Side-chain choices in a minibinder against a phage connector protein

The target is a phage gp6-like head-tail connector protein from Hyphomicrobiales. The binding site spans two helical stretches and an adjoining loop, and it mixes nonpolar side chains with acidic ones.

Target sequence: MNNIDLTRLVTAEGKQAAAYASLIATHTAAIQMHLDATAQQRQYDGIQTAVSYRDDPNPQFAAEAEALFVWRSAVWTYANAELENVQSGARIQPGIDELIGELPELVWP

Starting binder sequence: LEELEEQVEGAERGEYDFDNTFMIYQFIRNLIAELEAEGSGEAKEIIKILNPFAKRLQKILVKKLQEIKKRAKKRRKKKKGGKDNQ

The 86-residue binder meets this site with its second and third helices, which face the target's T26 to A37 and I96 to E105. Nothing here has been assayed: all structures and effects on binding are model predictions. Each candidate is made from, and compared with, the best design so far, called the baseline.

The first candidate changes F to Y at position 22, in helix 2, and ranks worse. The binder's F22 lies against target residues T26, A29, A30 and M33. With tyrosine, the binder cannot be placed reliably, so a hydroxyl ill suited to this mostly nonpolar patch is only a possible explanation. F22 stays.

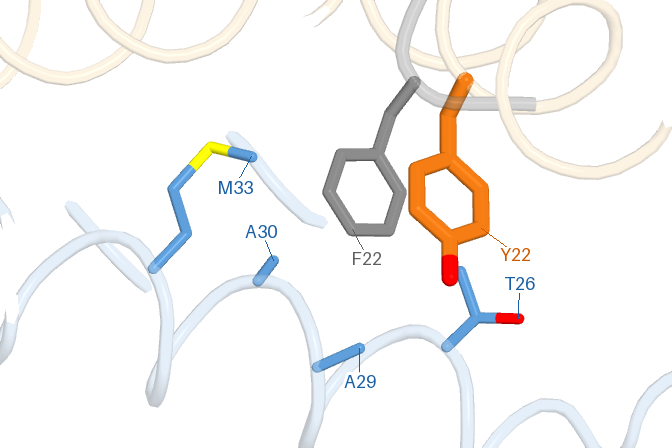
F to Y at position 22, overlaid on the earlier pose, with the old side chain gray, the new one orange and target residues T26, A29, A30 and M33 blue. In every panel, a dashed line is a polar contact in that particular model; the text follows the consensus of the predictions, so the two can differ.

Changing M to L at position 23 together with I to T at position 24, both in helix 2, gives a predicted gain. L23 grazes the target's T26, where methionine has no lasting contact, and position 24 stays out of the interface. The binder's K69 also gains a hydrogen bond to the target backbone at G101. Neither mutation can be credited alone, and both enter the baseline.

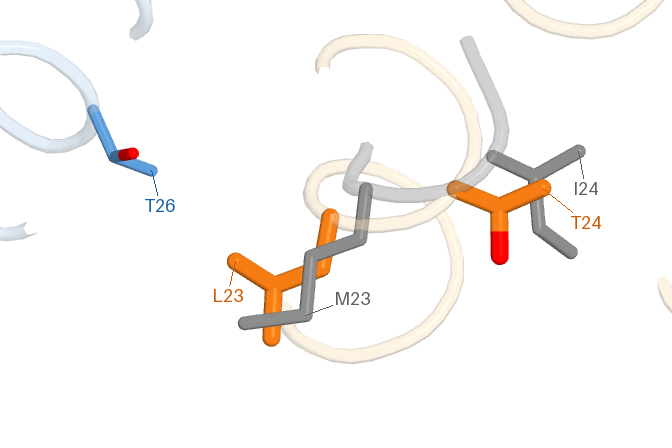
M to L at position 23 and I to T at position 24, with target residue T26.

In helix 3, K to R at position 73 is predicted to be helpful. The lysine only brushes the target's E105, whereas arginine rests against it and forms a salt bridge. Its longer side chain and broad charged end probably reach the carboxylate more easily. R73 is carried forward.

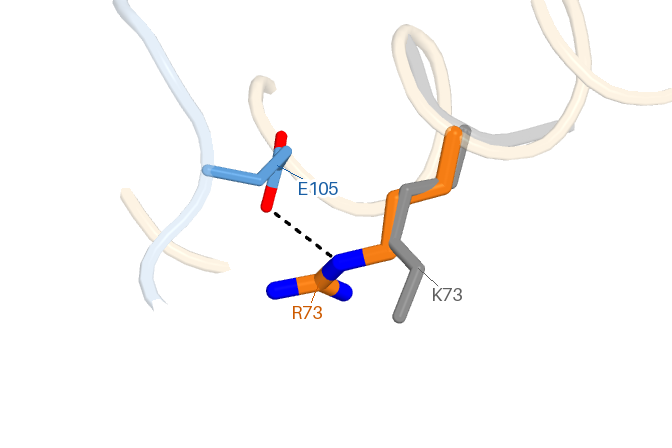
K to R at position 73, with target residue E105.

A candidate with F to Y at position 18, in helix 2, scores far below the baseline. F18 sits against the target's I96 and D97, and the variant yields no dependable arrangement to compare. Burying a hydroxyl there may be costly, and the mutation is dropped.

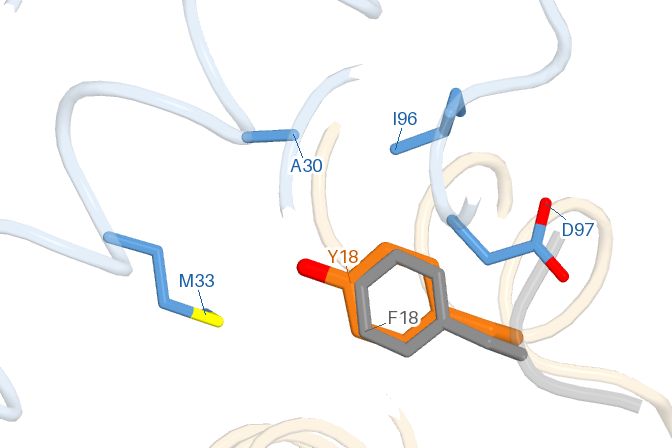
F to Y at position 18, with target residues A30, M33, I96 and D97.

Pairing L to I at position 61 with R to E at position 73, both in helix 3, brings a large predicted loss. I61 still touches the target's M33, but E73 leaves the interface. The salt bridges from binder positions 73 and 69 to the target's E105 disappear, as does the hydrogen bond from K69 to the target's G101. Charge repulsion is plausible, though isoleucine's branching may also contribute. Neither mutation is kept.

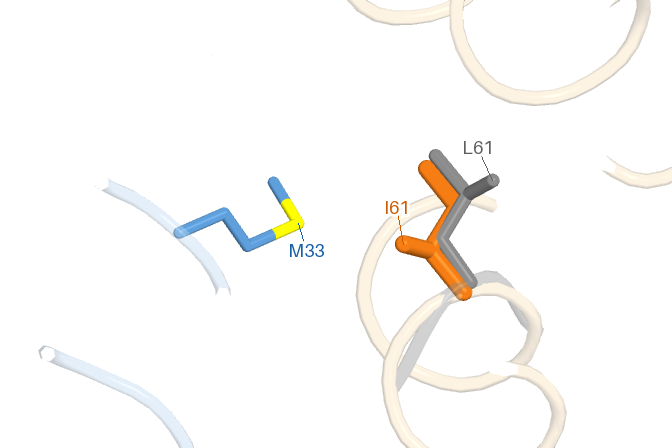
L to I at position 61, with target residue M33.

The mutation of K to R at position 69, in helix 3, is predicted to weaken binding. K69 lies along the target's H34 and I100, hydrogen-bonds to the backbone of I100, G101 and L103, and pairs with E105. Arginine keeps the backbone bonds but loses the I100 packing and the salt bridge. Positive charge alone seems insufficient here, and lysine remains.

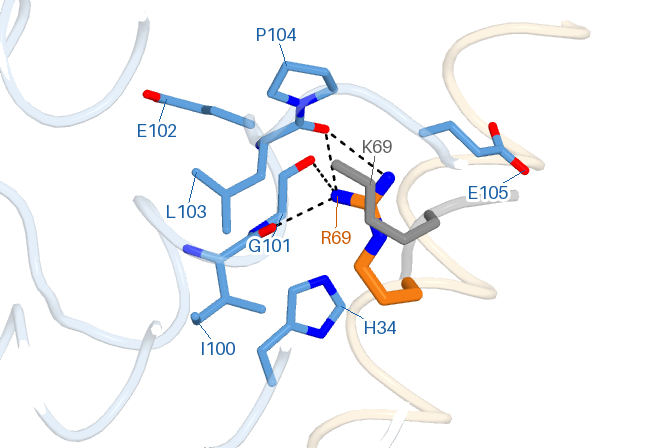
K to R at position 69, with target residues H34 and I100 through E105.

With L to M at position 61, the design ranks far worse. Both side chains touch the target's M33, so the local contact does not explain the result. Farther away, the binder's D19 loses its hold on the target's I96, and the binder's F18 trades D97 for A30 on the target, suggesting a shift in how the binder sits. L61 is retained.

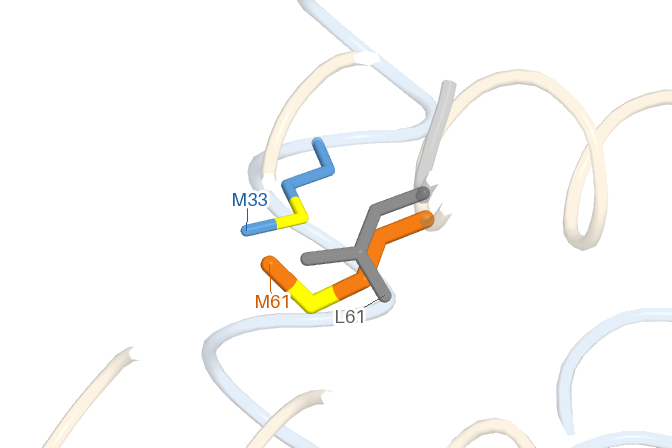
L to M at position 61, with the old binder overlaid on the new pose beside target residue M33.

Changing F to L at position 22 is predicted to be very harmful. Leucine still meets the target's T26, A29 and A30 but no longer reaches M33, and the binder's D19 loses its hydrogen bonds to the target backbone. Taken with the tyrosine result, this suggests that the patch suits a large, wholly nonpolar ring. The baseline keeps F22.

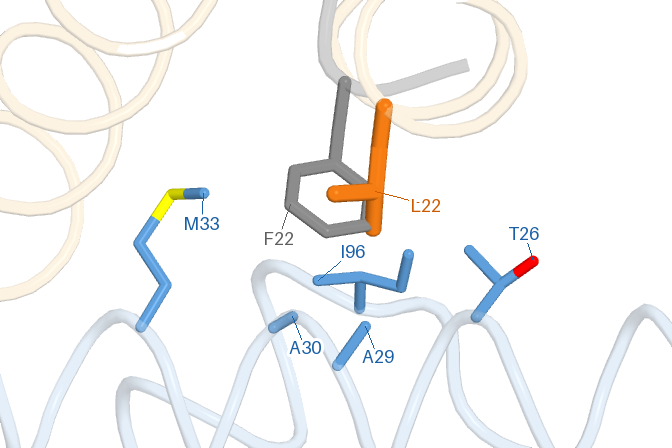
F to L at position 22, with target residues T26, A29, A30, M33 and I96.

The candidate with L to V at position 23 scores below the baseline. Leucine's light touch on the target's T26 disappears, presumably because valine is shorter. Valine is also less favorable in helices, which may add to the cost. L23 stays.

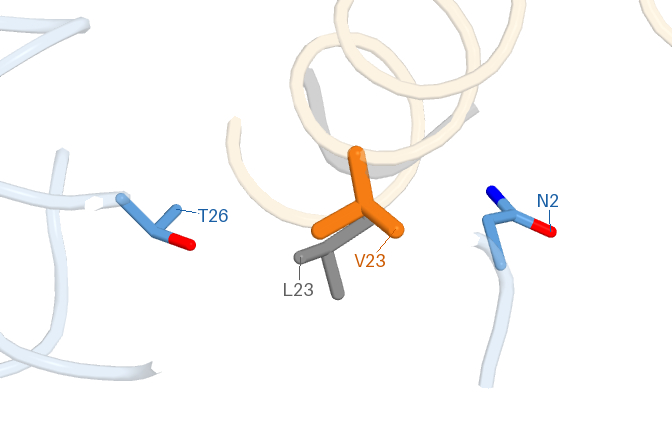
L to V at position 23, with target residues N2 and T26.

In helix 2, Q to Y at position 26 is predicted to strengthen binding. Glutamine touches and hydrogen-bonds to the target's T26. Tyrosine gives up that bond but covers both T26 and A29, while the binder's F18 and L23 settle against the target's I100 and T26, respectively. Broader packing appears to outweigh the lost bond, and Y26 joins the baseline.

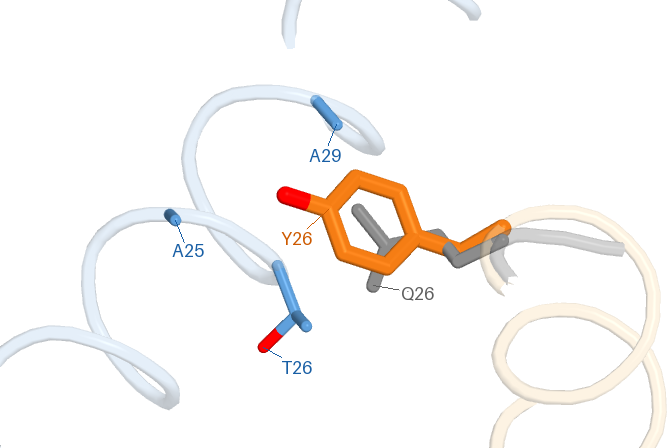
Q to Y at position 26, with target residues A25, T26 and A29.

Next door, Y to R at position 25 produces a large predicted loss. Arginine still touches the target's M33, but the binder's F22 parts from the target's T26. New contacts from the binder's Q7 and N20 to the target's V10 and K15 do not make up the difference. An aromatic ring is probably a better partner for methionine than a charged chain, and Y25 is kept.

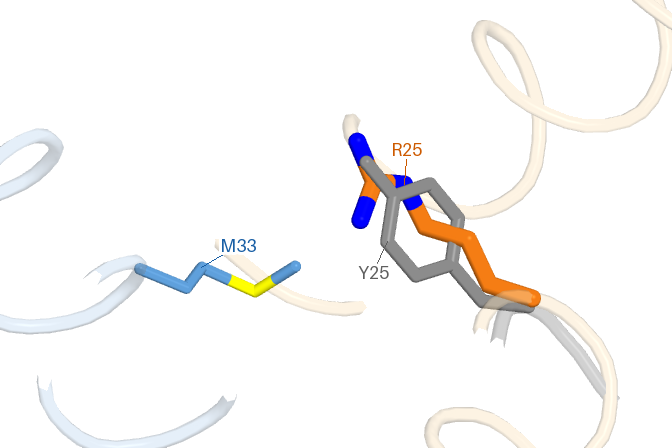
Y to R at position 25, with the old binder overlaid on the new pose beside target residue M33.

A change of K to Y at position 69 ranks far worse. Tyrosine hydrogen-bonds to the target's E105 and the backbone of L106, but it forfeits lysine's salt bridge, its bonds to I100, G101 and L103, and its packing against H34 and I100. As with arginine, a bulkier end seems unable to replace lysine's compact ammonium group. The baseline is unchanged.

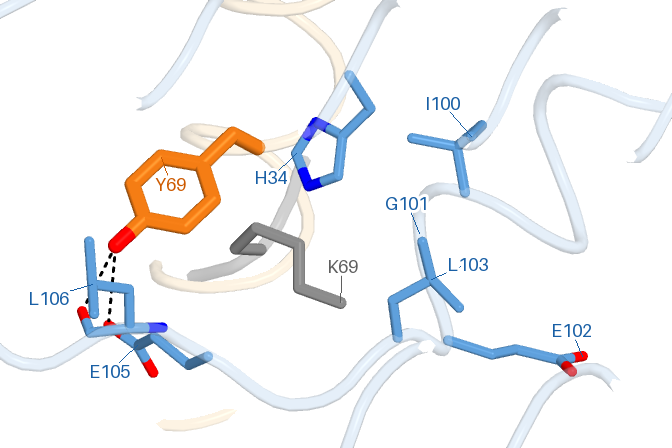
K to Y at position 69, with target residues including H34, I100, G101, L103, E105 and L106.

Combining F to W at position 18 with Y to I at position 26 scores far below the baseline. Beforehand, F18 contacts the target's I96, D97 and I100, and Y26 covers the target's T26 and A29. The variant has no trustworthy bound position. Tryptophan may be too large, or isoleucine may cover too little, but the effects cannot be separated. Both are discarded.

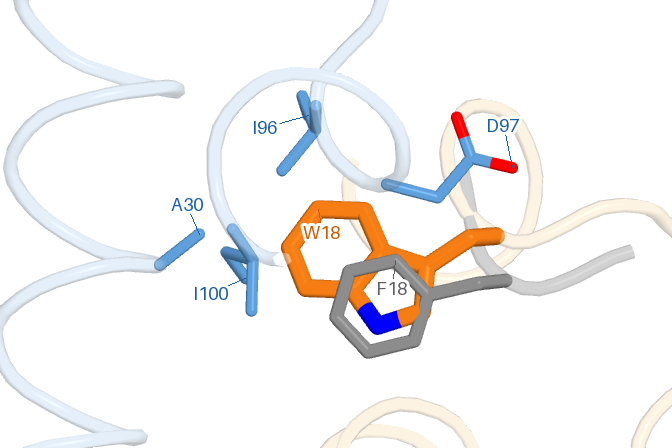
F to W at position 18, overlaid on the earlier pose, with target residues A30, I96, D97 and I100.

In helix 3, V to M at position 62 is predicted to weaken binding greatly. Either residue meets the target's A37, but with methionine the binder's Y25 loses the target's M33, and K69 loses the target's I100. The longer side chain may push the binder out of register, consistent with new contacts at the target's K15 and A19. V62 remains.

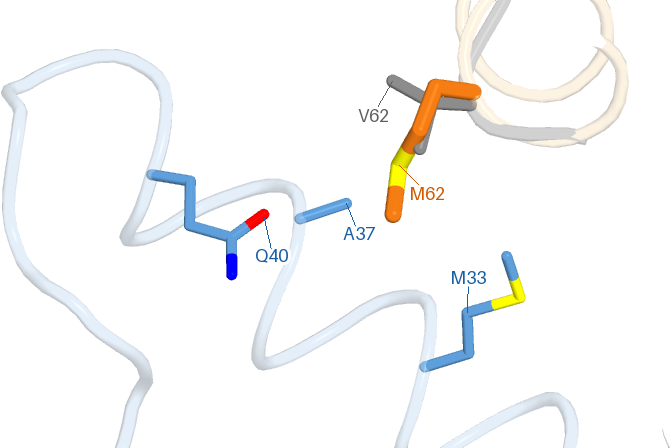
V to M at position 62, with the old binder overlaid on the new pose near target residues M33, A37 and Q40.

The mutation of E to K at position 9, in helix 1, is predicted to be harmless, ranking about level with the baseline. Neither residue makes lasting contact with the target, which probably explains why the charge reversal matters so little. It is not carried forward.

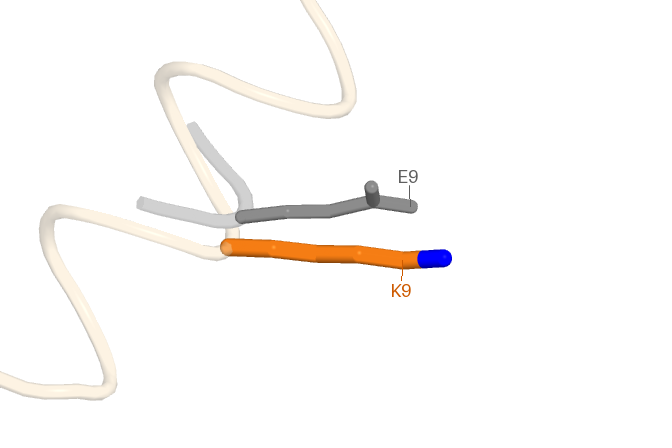
E to K at position 9, with the old binder overlaid on the new pose and no target residue near enough to draw.

Made on the baseline that now carries Y26, F to Y at position 18 again gives a large predicted loss. Tyrosine touches the target's I96 and D97 but not I100. In helix 3, V62, L65 and I68 lose contact with the target's A37, M33 and I100, respectively. The added hydroxyl appears to disturb packing well beyond its own position, so F18 stays.

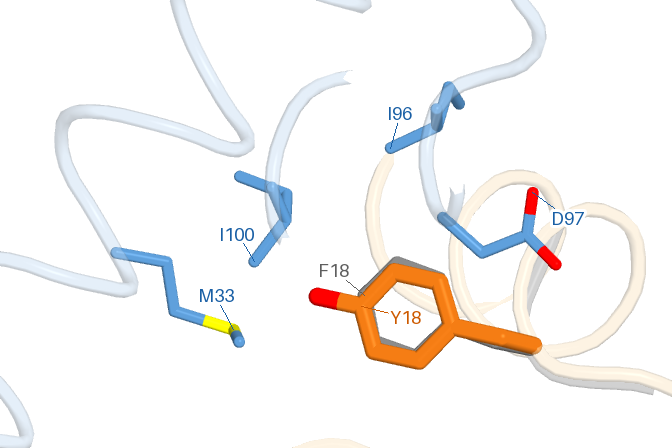
F to Y at position 18, with target residues M33, I96, D97 and I100.

The candidate with F to I at position 18 ranks far worse. Isoleucine keeps the target's I96 and D97 but misses I100, and the binder's D19, F22 and Y26 also give up contacts. Nonpolar character alone is apparently not enough, and every substitution here is consistent with a need for phenylalanine's particular shape. The mutation is not kept.

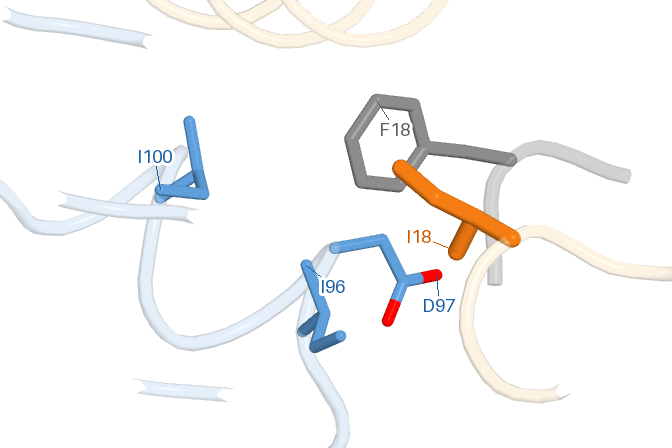
F to I at position 18, with target residues I96, D97 and I100.

The best design overall carries M to L at position 23, I to T at position 24, Q to Y at position 26 and K to R at position 73. It ranks far better than the start, and its interface is predicted with confidence.

Final binder sequence: LEELEEQVEGAERGEYDFDNTFLTYYFIRNLIAELEAEGSGEAKEIIKILNPFAKRLQKILVKKLQEIKKRARKRRKKKKGGKDNQ

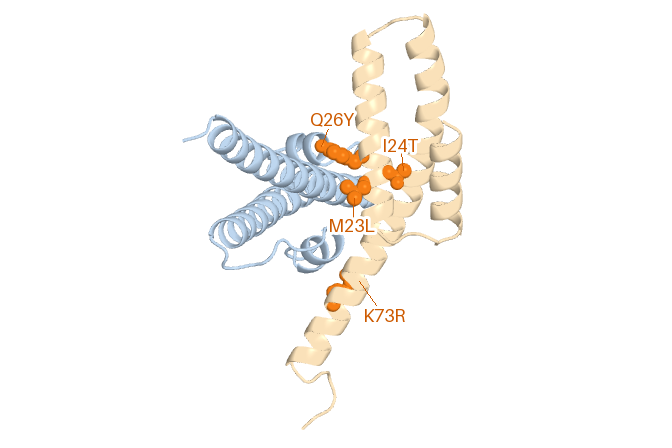
The whole final complex, with the target pale blue, the binder pale orange and the side chains that differ from the start as orange spheres.

Against this target, the predictions favor a closely fitted nonpolar core. On binder helix 2, that means phenylalanine at 18 for the target's I96 and I100, phenylalanine at 22 for its T26 to M33 patch, tyrosines at 25 and 26, and leucine rather than valine at 23. D19 adds hydrogen bonds to the target backbone. On helix 3, leucine at 61 and a small valine at 62 suit the target's M33 and A37. The binder's L65, I68 and A72 extend the packing, though no candidate varies them.

Near the target's E105 and the neighboring backbone, the predictions favor positive side chains of specific shape: lysine at 69 and arginine at 73, alongside the binder's R76. They disfavor adding a hydroxyl to either core phenylalanine or replacing its ring, putting arginine at 25, and using methionine at 61 or 62. An acidic residue facing E105 is probably also best avoided, although that evidence comes from a paired mutation.